Shaping a minibinder to an iron-sulfur protein

A loop rich in glycine, serine and cysteine offers exposed backbone but few large hydrophobic side chains, so a binder must combine close packing with well-placed hydrogen bonds. That was the problem posed by this site, a loop and its neighboring helix on a 2Fe-2S iron-sulfur cluster-binding protein from Enterobacteriaceae. All structures and outcomes here are predictions of the interface, untested by experiment.

Target sequence: NDPSLRHKVIFAKSGREEIWTTDKGTLLNFGEKLGVKMPSGCRVGQCGSCSTKVIAGNVQHLNGVEPSDEGAWLTCQCIPAGDITIDA

Starting binder, 86 residues: QKEIKKFLKKNLKKLKKYEDDELDYEKELKRAKKMSPERLLFVFEKTLEWVDSKIKKGEPGKNKYNFRYNASIAVIFGEALLKKLN

The predicted pose of the binder on its target:
């Protein structure tokens, strides 16, 4: 539990590079607040519509949501585990 | 069942005003068809809740892409559920 985590997030498709901190919330919330076009749906990890490919780096799952076996992750239920690049 | 259908039809009329055709409709439809009626209702309600909150706050213009995307996703979930109930 580290309340001051800071990780670089590269949004490869939109060409954005931003610093995520713990107060920014999930990857989906972070990208949406920045105006990045991101797929989304139920926001509770049950529909799969927010699934987004993680090109490089790792994410940390929330609420017991498991990763996809296709290198794609439910952005509504994950946060960066380090510096990452996502296909958004 | 009769009340669920009424709920779906009412909200689908509202949501279709905001639809966007930029999403991968076939991919999302395939995903929705694999869901049970119970899961479809749940994800429909959660997606609808978010959309309604943005309408209420007057914010659809700020994140117009994500808003319209979610409205379209909710339509897909609702229509898939209606087909399973018929």
């Amino acid at each position: 539990n580290d309340p001051s985590l800071r990780h670089k997030v590269i949004f490869a498709k939109s060409g954005r590079e931003e610093i995520w901190t713990t107060d920014k919330g999930t990857l989906l919330n972070f990208g949406e607040k920045l105006g990045v076009k991101m797929p989304s749906g139920c926001r509770v990890g049950q529909c799969g519509s927010c699934s987004t490919k993680v090109i490089a780096g790792n994410v940390q799952h929330l609420n017991g949501v498991e990763p996809s076996d296709e290198g794609a992750w439910l952005t509504c239920q994950c946060i960066p585990a380090g510096d990452i690049t996502i296909d958004a | 069942q009769k009340e669920i259908k009424k709920f779906l039809k009412k909200n689908l009329k509202k949501l279709k005003k905001y639809e966007d055709d930029e999403l991968d409709y076939e991919k999302e439809l395939k995903r929705a068809k694999k869901m049970s009626p119970e899961r479809l209702l749940f994800v429909f309600e959660k997606t609808l809740e978010w959309v309604d909150s943005k309408i209420k706050k007057g914010e659809p213009g700020k994140n117009k892409y994500n808003f319209r995307y979610n409205a379209s996703i909710a339509v897909i979930f609702g229509e898939a559920l209606l087909k399973k109930l018929n």

Each step made replacements in the binder and was compared with the baseline, the best design up to then.

1. R31→F, Y69→F and I73→F together were strongly disfavored by the calculation. The original side chains had rested against target G48, P39/S40 and S49, respectively. The variant could not be placed reliably, so crowding by the added rings was only a guess.

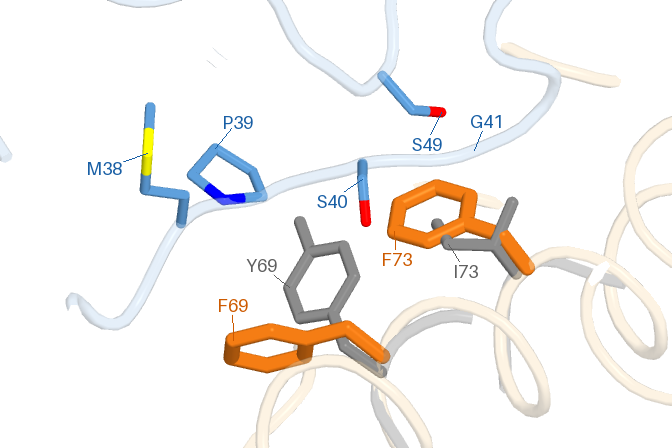
Y69→F and I73→F overlaid on the earlier pose near target P39, S40 and S49, with old side chains gray, new ones orange and target residues blue. In every panel, a dashed line is a polar contact in that particular model; the description keeps to bonds found in a majority of the models.

2. With R39→K and N70→T, the modelled interface improved. On helix 3, K39 turned a glancing contact with target Q46 into packing and a backbone hydrogen bond. On helix 4, T70 preserved asparagine's bonds to target S40 and R43 and packed against G41, plausibly helped by its methyl group. Either could have contributed, and the pair became the baseline.

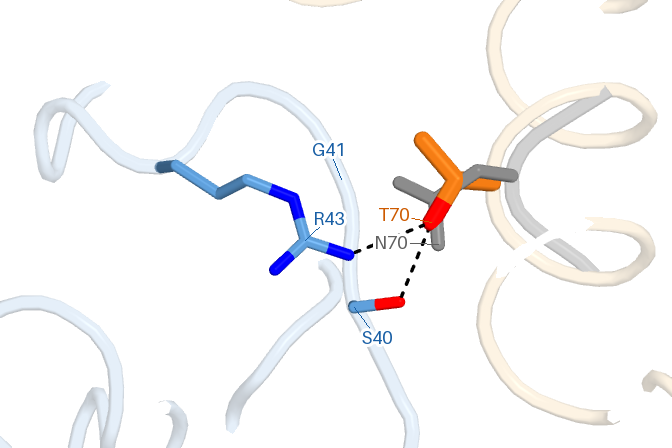
N70→T beside target S40, G41 and R43.

3. M35→I with N66→W came out behind in the prediction. In a binder loop, I35 only grazed target C47, which methionine had packed against. On helix 4, tryptophan covered more surface and bonded to the target V36 backbone, but surrendered asparagine's bonds to E32 and M38. Wider coverage apparently did not repay the losses.

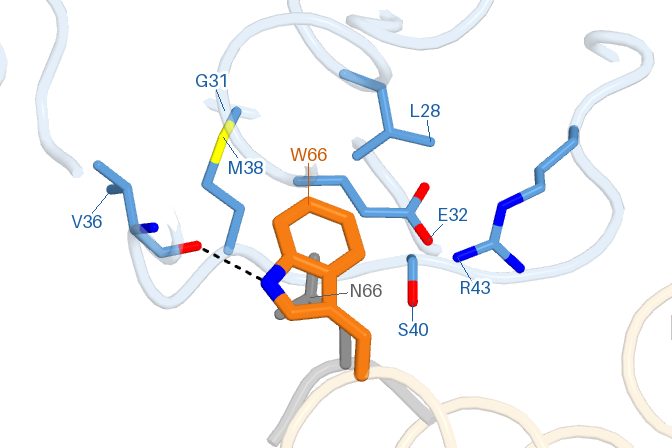
N66→W among target L28, E32, V36 and M38.

4. The predicted effect of E28→F, T70→S and I73→V was negative. On helix 2, F28 still touched target S49 but could not hydrogen-bond to it as glutamate had. S70 kept threonine's polar partners while losing target G41, consistent with the missing methyl. V73 remained against target S49.

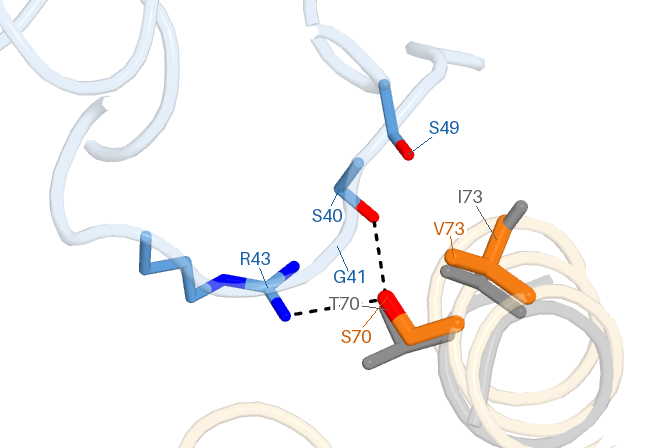
T70→S and I73→V near target S40, G41, R43 and S49.

5. Y69→L plus I73→M made binding much less likely, by the model. Both were hydrophobic replacements on helix 4, where the originals had covered target P39, S40 and S49. Shape may have mattered, but no dependable pose emerged to show how.

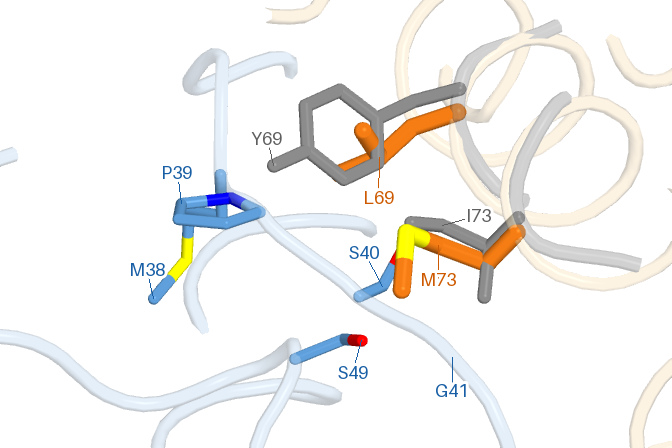
Y69→L and I73→M overlaid on the earlier pose near target P39, S40 and S49.

6. After K46→Q and T47→S on helix 3, the modelled interface deteriorated sharply. Q46 retained lysine's packing on target C42 and V44, without its charge. S47 kept the bond to the target C42 backbone but lost G41, and binder K39 let go of target Q46. These modest losses did not clearly explain so large a drop.

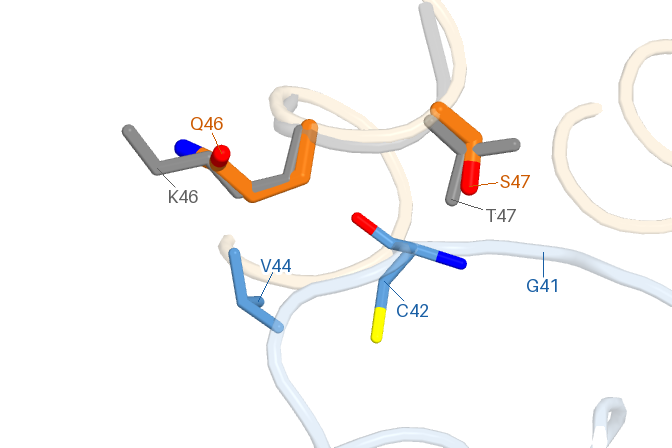
K46→Q and T47→S beside target G41, C42 and V44.

7. Y25→R, M35→H and Y69→H were disfavored by the calculation. Position 25 made no lasting contact either way. H35 merely brushed target C47, while H69 stayed on target P39 and traded packing on S40 for a backbone bond. Binder K39 again lost target Q46. Polar rings may have suited these packing positions poorly.

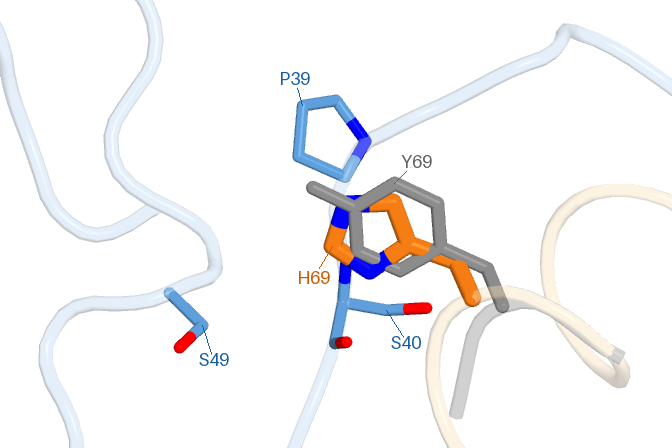
Y69→H near target P39, S40 and S49.

8. F42→H with N66→D fell far behind in the prediction. Helix 3 lost phenylalanine's packing on target V44 and Q46, and position 66 lost its hold on target E32 and M38. Aspartate lacks asparagine's hydrogen-donating amide and could have been repelled by E32, although its effect was not isolated.

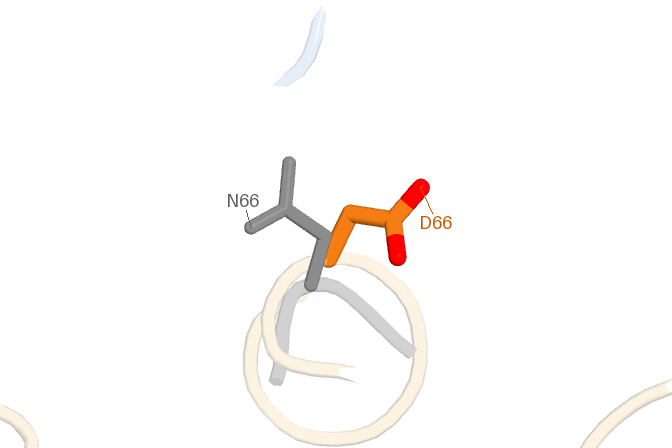
N66→D with the old binder overlaid on the new pose and no target residue close enough to draw.

9. For F42→I, K62→I and Y69→F, the predicted effect was positive. F69 covered target P39 and S40 as tyrosine had, suggesting that the hydroxyl was dispensable. I42 only skimmed target Q46, and loop position 62 stayed out of contact. Binder R31 and N63 gained bonds to target S49 and V36, while binder K39 and T47 each lost one. All three replacements were carried forward, with no clear single cause for the gain.

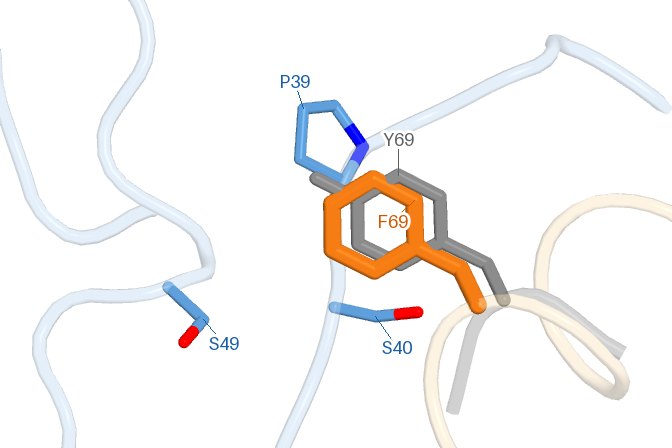
Y69→F near target P39, S40 and S49.

10. E28→F, R31→S and F77→D were heavily disfavored by the calculation, and the pose became uncertain. E28 and R31 had both bonded to target S49, with R31 also reaching the C47 backbone, while F77 on helix 4 had packed on that cysteine. Stripping polar partners and a hydrophobic cover together probably undermined this end of the site.

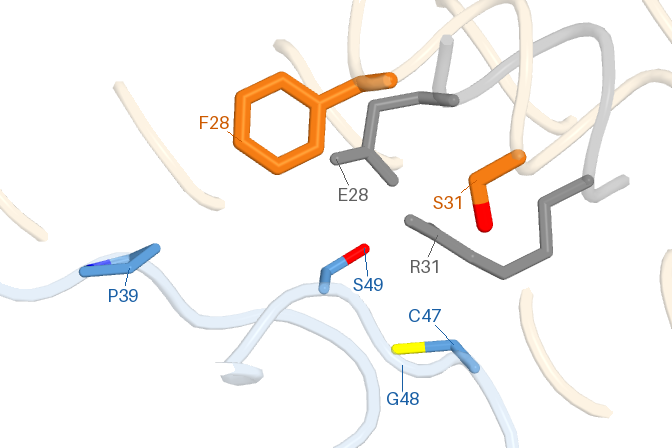
R31→S and E28→F near target C47, G48 and S49.

11. With K39→S, K46→M and F69→L, the design was far less likely to bind, by the model. The short serine hardly reached target Q46. M46 and L69 kept their predecessors' partners, but binder M35 slipped off target C47. Touching the same residues, it seemed, did not guarantee an equally good fit.

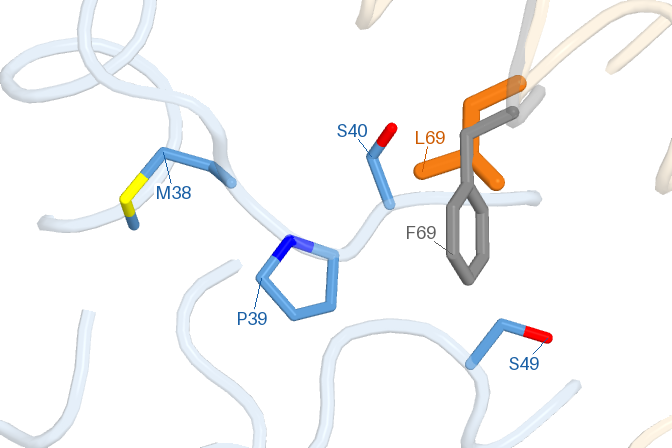
F69→L beside target M38, P39 and S40.

12. E28→D, K46→R and I73→E came out behind in the prediction. Aspartate, one carbon shorter, lost glutamate's bond to target S49, as did binder R31. E73 formed its own bond there but gave up isoleucine's packing on target G41, a seemingly poor exchange. R46 kept lysine's partners.

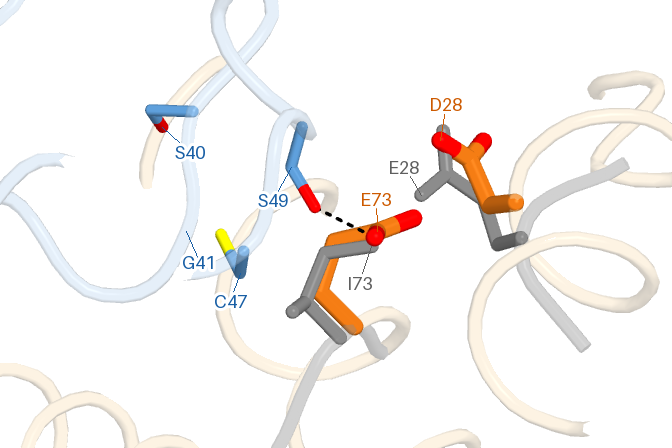
I73→E and E28→D near target G41, C47 and S49.

13. The calculation favored L23→A, M35→F and T47→S. Loop position 23 stayed off the interface, and F35 took over methionine's packing on target C47, a reasonable pairing of ring and sulfur. S47 exchanged packing on target G41 and C42 for a bond to the C42 backbone, and binder W50 gained contact with target E32. This became the baseline. The same serine had appeared in step 6, so its companions or the changed background evidently mattered.

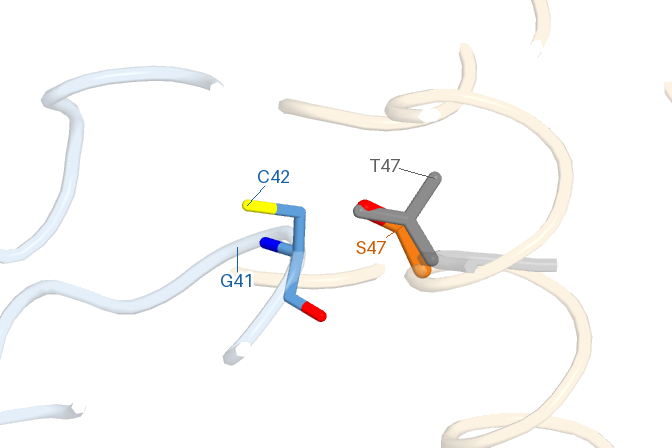
T47→S beside target G41 and C42.

14. With E22→D, A71→S and K84→R, the modelled interface deteriorated. None of these positions, one in a loop and two on helix 4, held a target contact before or after. Binder R31 lost its bond to target S49, for reasons the contacts left unclear.

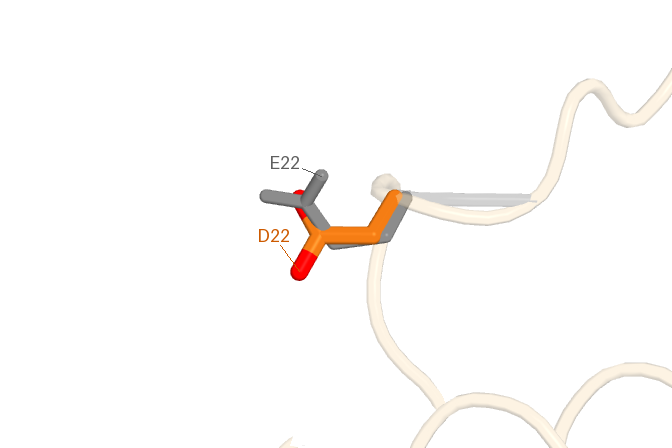
E22→D, with no target residue close enough to draw.

15. K39→D, F69→W and F77→Y had a strongly negative predicted effect. D39 replaced packing on target Q46 with a hydrogen bond, and Y77 stayed on target C47. W69 kept phenylalanine's packing and bonded to target S49, while binder R31 lost that partner. The larger ring may have disturbed the existing network, though the charge reversal at 39 was also suspect.

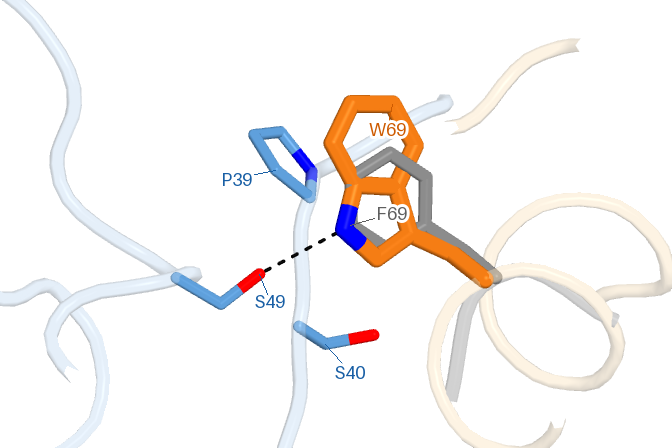
F69→W near target P39, S40 and S49.

16. K46→M, F69→H and T70→D left the design far behind in the prediction. D70 made a salt bridge with target R43 but also lay near the like-charged E32, which may have offset it. H69 again swapped packing on target S40 for a backbone bond. M46 kept lysine's contacts, while neighboring S47 lost its bond to target C42.

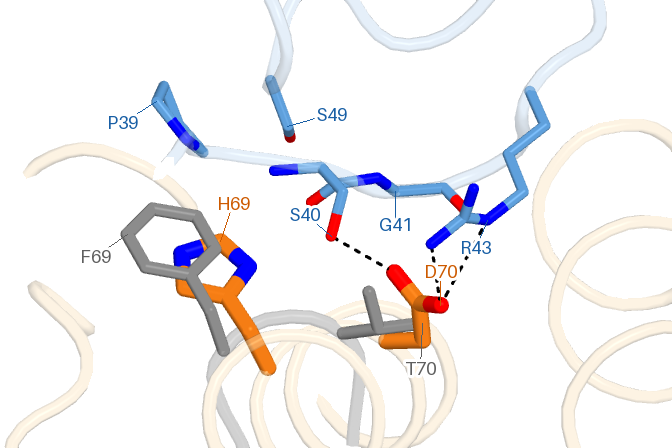
T70→D and F69→H near target P39, S40, G41 and R43.

17. The model rated E28→L, R31→K and Y65→F much less likely to bind. Both helix 2 positions disengaged, abandoning target C47, G48 and S49. Lysine preserved the charge but presumably lacked arginine's reach and multiple donors. On helix 4, F65 added target M38 to its K37 contact, without rescuing the design.

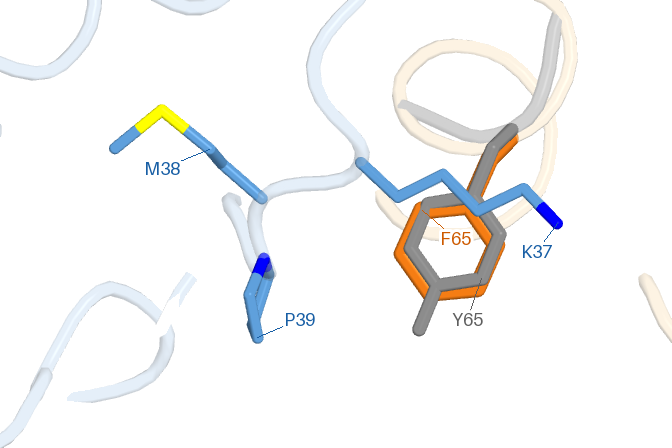
Y65→F beside target K37, M38 and P39.

18. V43→Y, K46→R and F69→V were strongly disfavored by the calculation. On helix 3, valine had nestled among target C42, Q46 and C47, where tyrosine may have been too bulky. Position 69 also lost the ring that had covered target P39. With no trustworthy pose, these explanations remained tentative.

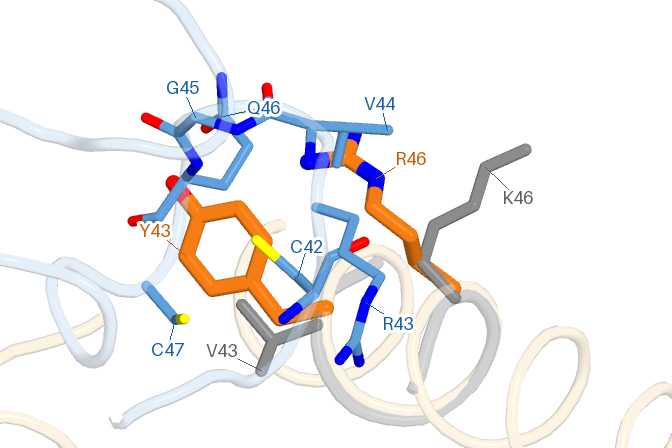
V43→Y and K46→R overlaid on the earlier pose near target C42, V44, Q46 and C47.

The best design came from step 13 and stood far ahead of the start in the prediction, with a confidently modelled interface. It carried L23→A, M35→F, R39→K, F42→I, T47→S, K62→I, Y69→F and N70→T.

Final sequence: QKEIKKFLKKNLKKLKKYEDDEADYEKELKRAKKFSPEKLLIVFEKSLEWVDSKIKKGEPGINKYNFRFTASIAVIFGEALLKKLN

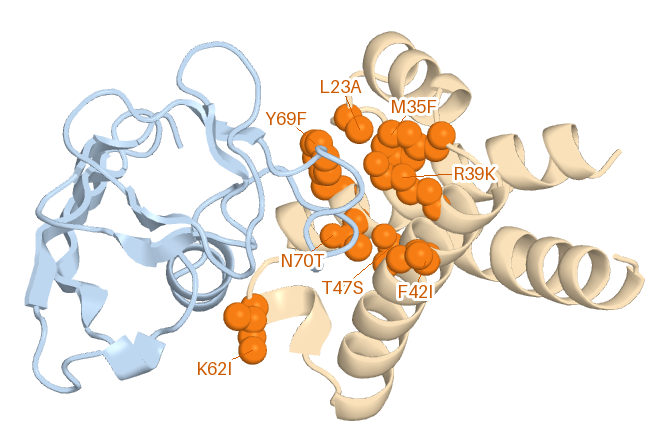
The final complex, with the target pale blue, the binder pale orange and side chains that differ from the start as orange spheres.

Although no replacement was tested alone, the predictions favored a consistent pattern. Long polar side chains, binder E28 and R31, held target S49, while hydrophobic F35, V43 and F77 surrounded target C47. On helix 3, lysines at 39 and 46 lay against target Q46 and C42/V44, a small hydroxyl at 47 met the C42 backbone, and W50 covered R43. Neutral amides at binder 63 and 66 bonded to target E32 and nearby backbone. Helix 4 supplied Y65 against target K37, a phenyl ring at 69 over P39 and S40, threonine at 70 for S40, G41 and R43, and isoleucine at 73 against G41 and S49.

The calculation disfavored every design that altered binder E28, R31, K46, N66 or I73, introduced acids near target E32, or put histidine, tryptophan or an aliphatic side chain at binder 69. What it favored was close-fitting hydrophobic packing around a preserved hydrogen-bond network.